Q: What is the target, and where does the binder sit on it?

A: It is a metazoan protein resembling nuclear receptor 2C2-associated protein, possibly a single domain of it. The binder, a 117-residue nanobody, covers a site made of strands, loops and helical segments. Nothing here comes from an assay: all structures and binding effects are computed predictions.

Q: The target sequence is: MTDSLLASARVSVSSVLNRNVKEFGKQFLIDGSDETCWNSDEGLPQWVLLRFLHPVLIARLCVRFQGGFAGRECHLEGGDSPQTLRRLADFYPEDVNALQTFDVRAQQPVSVARLVFASSTDFYGRVVVYSLDLLGDCA

The starting nanobody is: QVQLQESGGGLVQAGGSLRLSCKASGISVRSLDVTWYRQAPGKERELVALILIRGVAETVDSVKGRFTISRDNVQNTVYLEMNNLKPEDTAVYYCNADGYDELDGYWGQGTQVTVSS

A model of the two together, with the target as the first chain:
């Protein structure tokens, strides 16, 4: 029923392991491959910023981590610009390599969203994400 | 490692056409969100067109219908086809791709487009 919102989003990430964008970059969040992933560098928080070409109403969030490198205390933010983001939802993934889905049910359309991984199951604060999607409607 | 190189600029009379190229090396162009910007002397750099990783493309209103952005994964190149050029399109044109955020992106050196009246 709801469509993927990331097709019309410009994606940015907090860090990339050793700045090696060719092997570990943001493109692997949305390429549909089970064999490629975004690898962050060390440190917290890690995040994914999404700038939508047009405002969207976010319904659900889907994410797949590598076990051992999952976000633990996570939240989704949204707003009109990266400077005016507000918290939309909290979510607490399991430390497994399975697709996990979380209801967001945002009340208002947003032009910018940010997934924040405030903590990680990795001691050094890395996250490894094989896929990310937001599902919802264009406003 | 990752590099972008613009080409295809030049001098053209009003009403003419040019095709700019943004060739990527060190990474597949299909892995990049690519934006064309332009900057006229004494003015701020402004967005002209973009093409996202998943293939959605847009142009700004001032060039809509005249400019088209496209991506050729075989040539590893993003093109900006510019038709019905006007003197106000005179600028240095840059292609840009984000690395992992906008502050750590990749820029080409620029290609001059001059449109004579």
């Amino acid at each position: 029923m709801t469509d993927s919102l990331l097709a019309s989003a410009r994606v940015s990430v907090s860090s990339v392991l050793n700045r090696n964008v060719k092997e570990f970059g943001k493109q692997f969040l949305i390429d549909g491959s089970d064999e490629t992933c975004w690898n962050s560098d060390e440190g917290l928080p890690q995040w994914v910023l999404l700038r939508f070409l047009h405002p969207v109403l976010i319904a659900r969030l889907c994410v797949r981590f590598q076990g051992g490198f999952a976000g633990r205390e996570c939240h989704l933010e949204g707003g009109d610009s990266p400077q005016t983001l507000r918290r939309l939802a909290d979510f607490y993934p399991e430390d497994v390599n399975a697709l996990q889905t979380f209801d967001v049910r945002a009340q208002q359309p947003v032009s910018v969203a940010r997934l924040v991984f405030a903590s990680s199951t990795d001691f050094y604060g890395r996250v490894v994400v094989y896929s990310l999607d937001l599902l919802g409607d264009c406003a | 490692q990752v590099q972008l190189q613009e080409s295809g600029g030049g001098l053209v009379q009003a009403g003419g056409s040019l095709r700019l190229s943004c060739k990527a090396s060190g990474i597949s162009v299909r892995s990049l969100d690519v934006t064309w910007y332009r900057q006229a002397p004494g003015k701020e750099r402004e967005l002209v067109a973009l093409i996202l990783i998943r293939g959605v493309a847009e142009t700004v209103d001032s060039v809509k219908g005249r400019f088209t952005i496209s991506r050729d994964n075989v040539q590893n190149t993003v093109y900006l086809e510019m038709n019905n050029l006007k003197p106000e399109d005179t600028a240095v044109y840059y292609c840009n791709a984000d690395g992992y955020d906008e502050l750590d992106g990749y820029w080409g050196q620029g290609t001059q487009v001059t449109v004579s009246s």

How do they meet?

A: Positions are counted sequentially along each chain, without an antibody numbering scheme. The binder's CDR1 reaches target R10, K26 and Q27. CDR2 rests against target A7 to R10, Q27, I30, L53 and H54. CDR3 runs beside target V13 to V16 and forms salt bridges with target R10, R19, K26 and R51.

Q: What affinity change is expected for a candidate carrying I27V, L52Y and Y100E?

A: A predicted increase, so it becomes the baseline, the design on which further substitutions are made. In CDR3, E100 keeps the tyrosine's backbone hydrogen bond with target V13, but leaves target R19 and lies against V21 and K26, whose positive charge may suit it. In CDR2, Y52 still covers target S8 to R10 but loses L53, while V27 in CDR1 gives up only marginal contacts. Binder D33 and D98 lose salt bridges to target K26 and R10, respectively. No single substitution can take the credit.

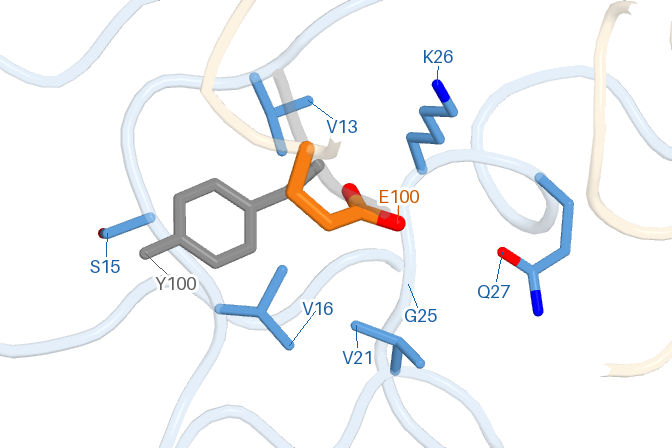
Y100E among target V13, V16, V21 and K26, with the old side chain gray, the new one orange and target residues blue. These views use one predicted model apiece and draw its polar contacts as dashes; the discussion ignores those that don't recur across predictions.

Q: Briefly, what do I53G, G99S and E102D do to binding?

A: They impair predicted binding severely, and no reliable complex emerges. In the baseline, I53 lies against target K26, Q27 and I30, the G99 backbone bonds to target K26, and E102 touches target L49. Removing a hydrophobic side chain, restricting a glycine or shortening an acid could each be responsible.

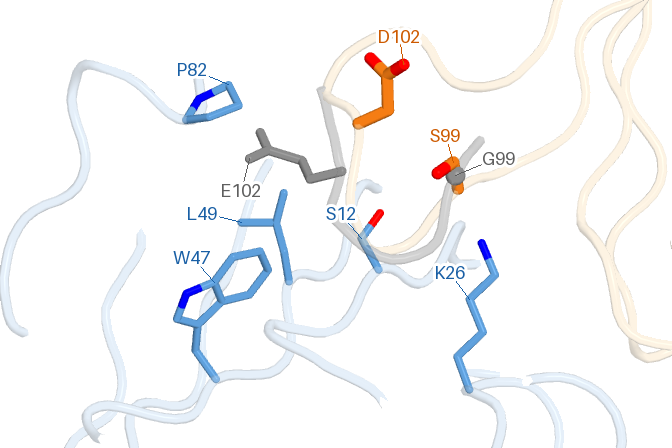
E102D and G99S, overlaid on the baseline pose, near target K26, W47 and L49.

Q: How does Y52W alter the way the binder recognises the target?

A: Predicted recognition worsens greatly. The tyrosine lies along target S8, A9 and R10, whereas the tryptophan candidate cannot be placed with confidence. Its larger double ring may not fit that stretch.

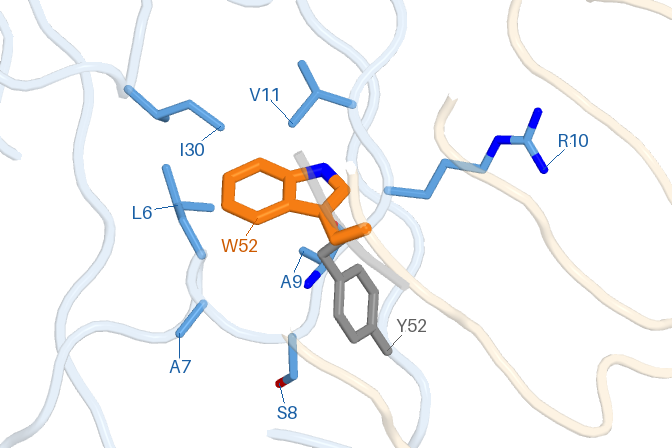
Y52W beside target S8, A9 and R10.

Q: Would R54I leave binding unaffected?

A: No, binding is predicted to drop. Isoleucine keeps this CDR2 position against target A7 and I30, but cannot make arginine's hydrogen bond to the I30 backbone. Binder E58 also trades its bond with target H54 for one with S8, and binder V56 leaves target A7. New contacts elsewhere apparently do not compensate.

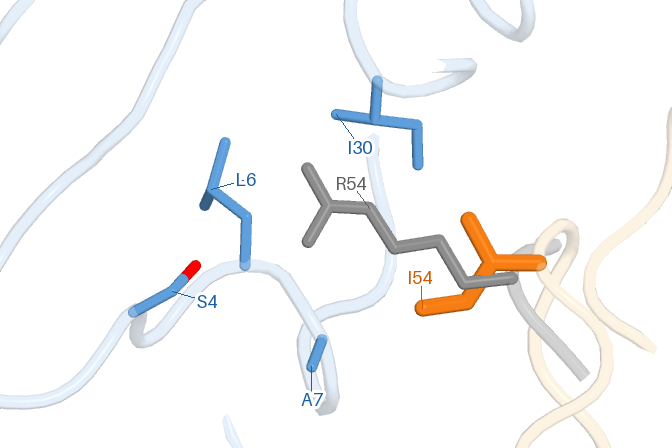
R54I beside target A7 and I30.

Q: What is the expected affinity change for E58I?

A: A large predicted decrease, with no dependable binding arrangement. The CDR2 glutamate rests on target L53 and hydrogen-bonds to target H54. Isoleucine could supply nonpolar contact, but its side chain cannot form that bond, which may explain the loss.

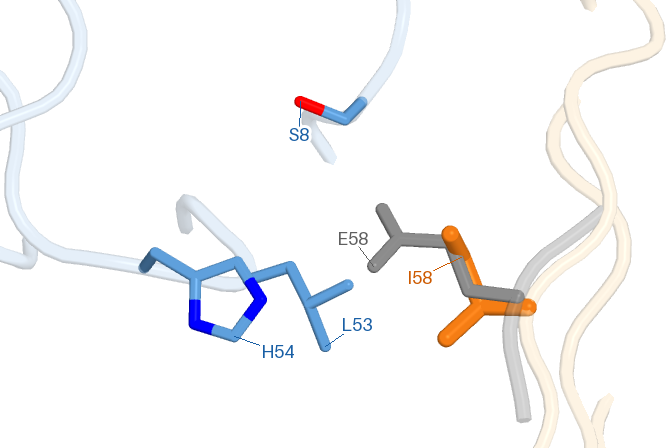
E58I near target S8, L53 and H54.

Q: In short, what does I53W mean for binding?

A: It badly impairs modelled binding, leaving the binder's position uncertain. Isoleucine fits against target K26, Q27 and I30. Tryptophan is hydrophobic too, so the likely difficulty is its bulk or shape.

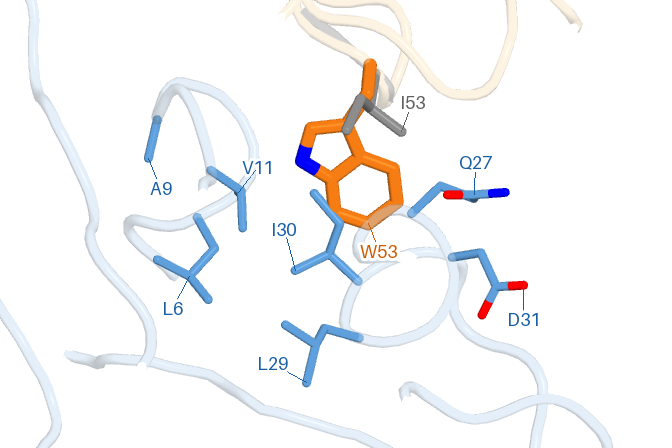
I53W, superimposed on the baseline pose, near target V11, Q27 and I30.

Q: How do Y52N, E58L and E102Y together alter recognition?

A: It becomes far worse in the prediction, which finds no convincing complex. The candidate removes the ring lying on target S8 to R10 and the acid bonded to target H54, and puts a bulky ring where binder E102 meets target L49. Their separate effects are unknown, though E58L resembles the unfavorable E58I.

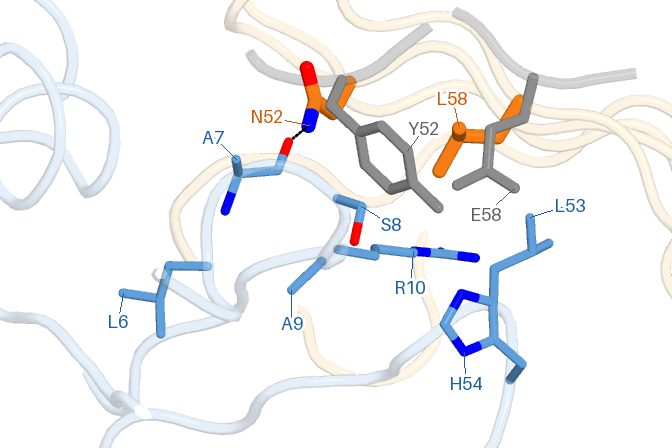
Y52N and E58L near target S8, A9, R10, L53 and H54.

Q: Is it true that I53R would leave binding as it is?

A: No, predicted binding falls steeply, and the binder has no clear placement. Arginine brings a long, charged side chain to a position touching the nonpolar target I30. Together with the tryptophan and glycine candidates, this suggests a preference for a medium-sized hydrophobic residue.

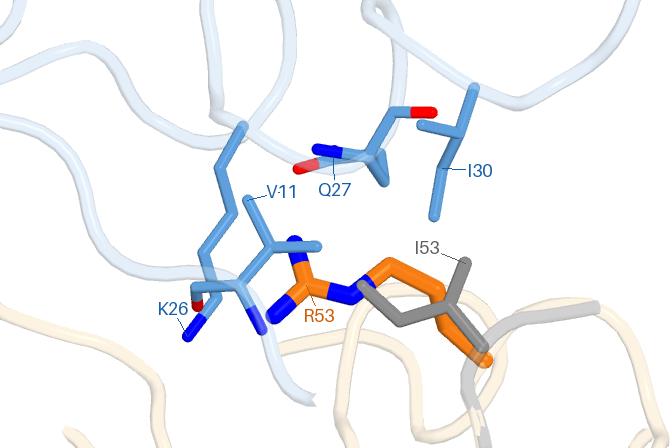
I53R, laid onto the baseline pose, near target K26, Q27 and I30.

Q: What affinity change is expected from D101R?

A: A predicted increase, and R101 joins the baseline. The CDR3 aspartate only grazes target V13 and W47. Arginine lies against W47 and hydrogen-bonds to the backbone of target S14, while binder L103 gains contact with target R51. Arginine's reach probably helps, and its flat, positive tip is well suited to an aromatic neighbour.

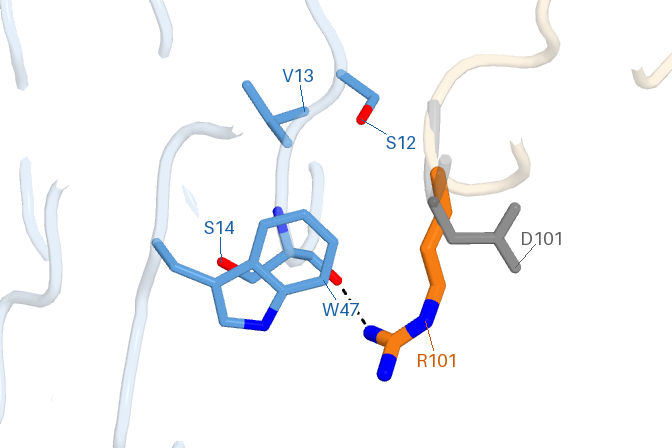
D101R beside target V13, S14 and W47.

Q: Briefly: D33L and binding?

A: It greatly impairs predicted binding, and no trustworthy pose remains. D33 in CDR1 sits against target R10 and hydrogen-bonds to the backbone of target V11. Leucine offers neither a side-chain acceptor nor a charge to complement the arginine, which plausibly accounts for the result.

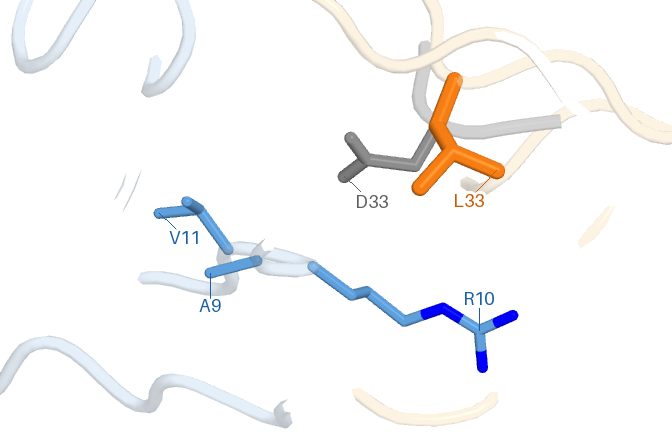
D33L beside target A9, R10 and V11.

Q: How does E100W change recognition of the target?

A: Predicted recognition worsens. Tryptophan touches target V16, R19 and V21, but loses the hydrogen bonds to the backbones of target V13 and K26. The neighbouring binder R101 also loses target S14 and W47, suggesting that the large ring displaces this part of CDR3.

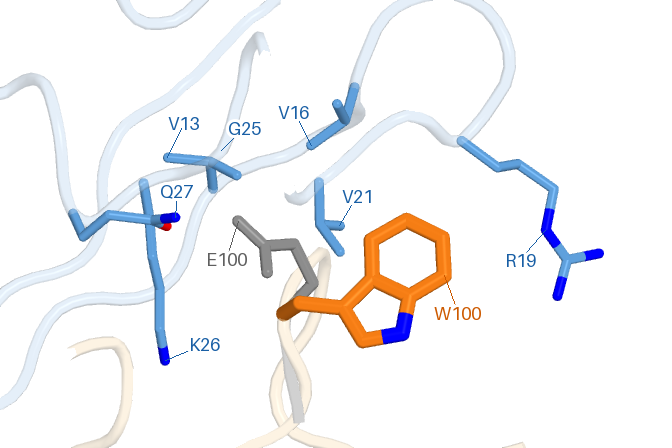
E100W among target V13, V16, R19, V21 and K26.

Q: Would binding be unaffected by D98Y?

A: No, it is predicted to drop sharply. This CDR3 aspartate forms a salt bridge with target R51. Tyrosine touches target R10 and R51 and hydrogen-bonds to the latter, but carries no charge. Binder R101 and L103 also lose target W47 and L49, respectively, so both lost charge pairing and a disturbed loop may contribute.

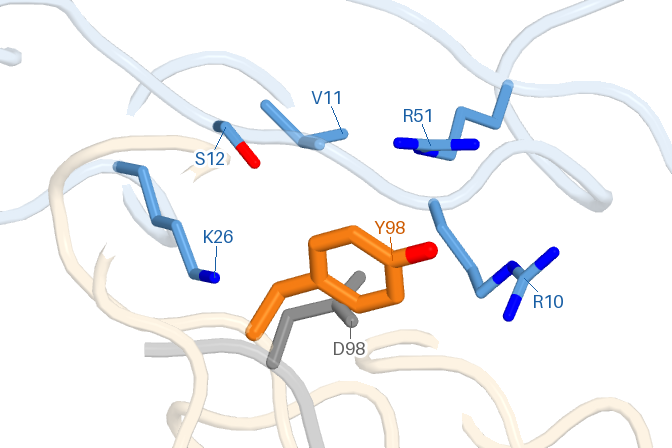
D98Y near target R10, K26 and R51.

Q: What is the expected affinity change with L50M, Y52L and D104E?

A: A large predicted decrease, without a reliable structure to inspect. In the baseline, L50 touches target R10, Y52 covers target S8 to R10, and D104 forms salt bridges with target R10 and R51. All three substitutions alter the surroundings of R10, but the blame cannot be divided.

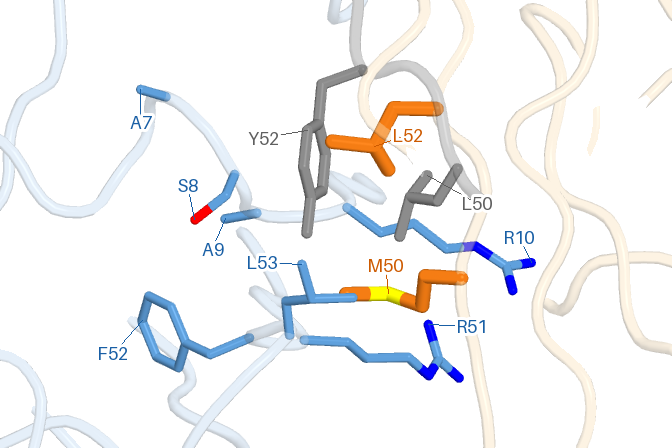
Y52L and L50M near target S8, A9, R10 and L53.

Q: In brief, what do V56G, G99D and L103I do to binding?

A: They strongly impair modelled binding. G56 in CDR2 loses valine's contact with target A7. D99 only brushes target K26, losing the hydrogen bond made by glycine's backbone. I103 retains target L49, R51 and P82, so the first two substitutions are the likelier causes, though neither is isolated.

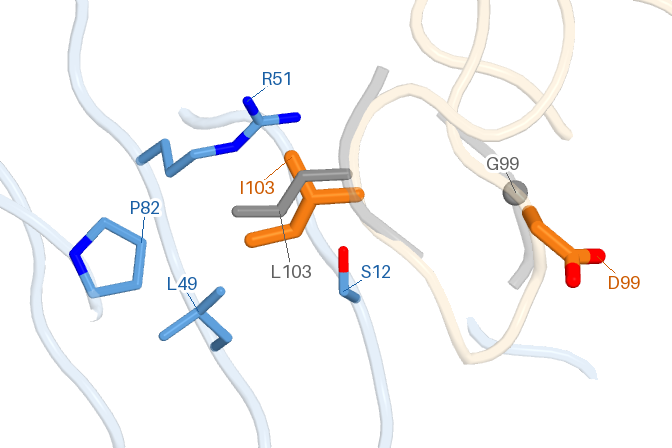
L103I and G99D with target S12, L49, R51 and P82.

Q: How does D98E alter recognition?

A: It worsens in the prediction. Glutamate preserves the salt bridge with target R51, and its backbone gains a bond to target K26. However, binder R101 loses target W47, and binder L103 loses target L49 and R51. As with tyrosine, a larger side chain seems to unsettle the loop, even when the charge is kept.

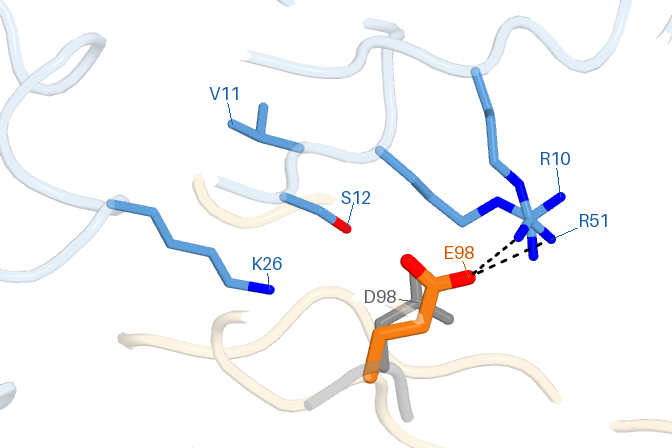
D98E near target R10, K26 and R51.

Q: Is it true that D104N would leave binding unaffected?

A: No, binding is predicted to rise, and N104 enters the baseline. The CDR3 aspartate forms salt bridges with target R10 and R51, while the similarly sized, neutral asparagine hardly meets either. The contacts do not explain the gain.

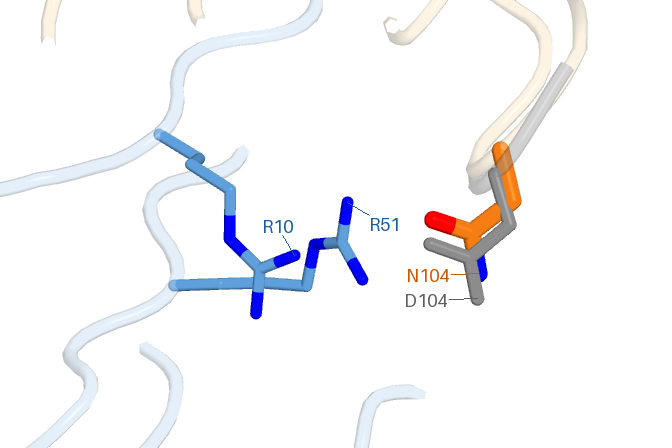
D104N beside target R10 and R51.

Q: What affinity change is expected for S31T, Y52L and E100Y?

A: A large predicted decrease. T31 in CDR1 loses serine's contact with target Q27, while L52 still covers target S8 to R10. Y100 gains a hydrogen bond to target Q27 but loses those to the V13 and K26 backbones, and binder G99 and R101 lose their bonds too. That disruption recalls E100W, but the other substitutions may contribute, and the starting design's Y100 does bond to target V13.

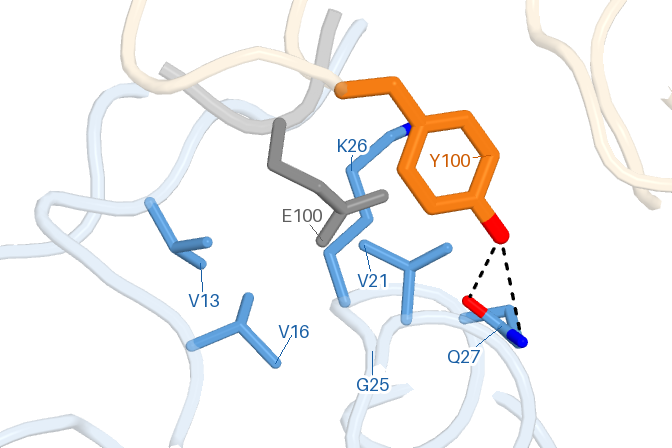
E100Y among target V13, V21, K26 and Q27.

Q: Briefly: L103I alone and binding?

A: Essentially no predicted effect, so the baseline keeps leucine. Both side chains lie against target L49, R51 and P82, a patch that apparently accepts either shape. This supports the suspicion that V56G, G99D or both cause the loss in the earlier candidate containing L103I.

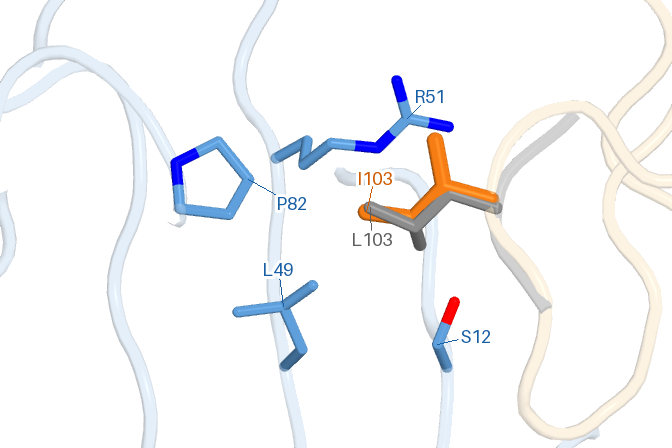
L103I beside target L49, R51 and P82.

Q: Which design comes out best overall?

A: The one carrying I27V, L52Y, Y100E, D101R and D104N. It is predicted to bind far better than the starting nanobody, with a confidently modelled interface.

Its sequence is: QVQLQESGGGLVQAGGSLRLSCKASGVSVRSLDVTWYRQAPGKERELVALIYIRGVAETVDSVKGRFTISRDNVQNTVYLEMNNLKPEDTAVYYCNADGERELNGYWGQGTQVTVSS

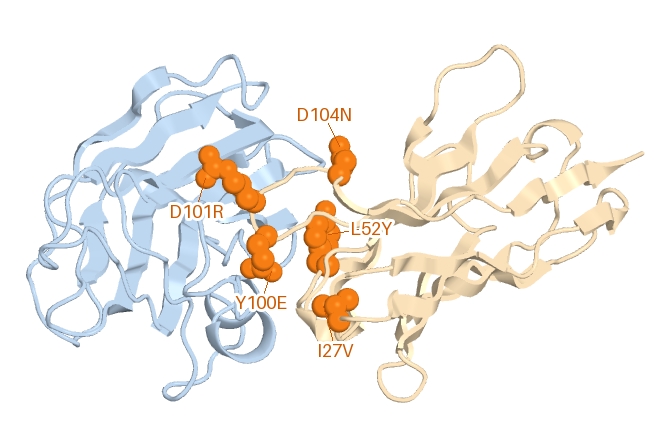
The whole final complex, with the target pale blue, the binder pale orange and side chains that differ from the start as orange spheres.

Q: What does this target want from a binder?

A: In CDR1 and CDR2, the predictions favor aspartate at 33 against target R10 and V11, tyrosine at 52 along target S8 to R10, and a medium-sized hydrophobic residue at 53 against target I30. They also favor side chains that combine packing with hydrogen-bonding ability: arginine at 54 by target A7 and I30, and glutamate at 58 by target L53 and H54.

In CDR3, they favor a short acid at 98 paired with target R51, glutamate at 100 bonded to the target backbone, and arginine at 101 reaching target S14 and W47. Glycine at 99 is probably worth keeping. Leucine and isoleucine both serve at 103, and neutral asparagine is preferred to aspartate at 104, so a salt bridge is not automatically an advantage.

The predictions argue against tryptophan at 52, 53 or 100, arginine at 53, larger residues at 98, and aliphatic replacements for the polar side chains at 33, 54 and 58.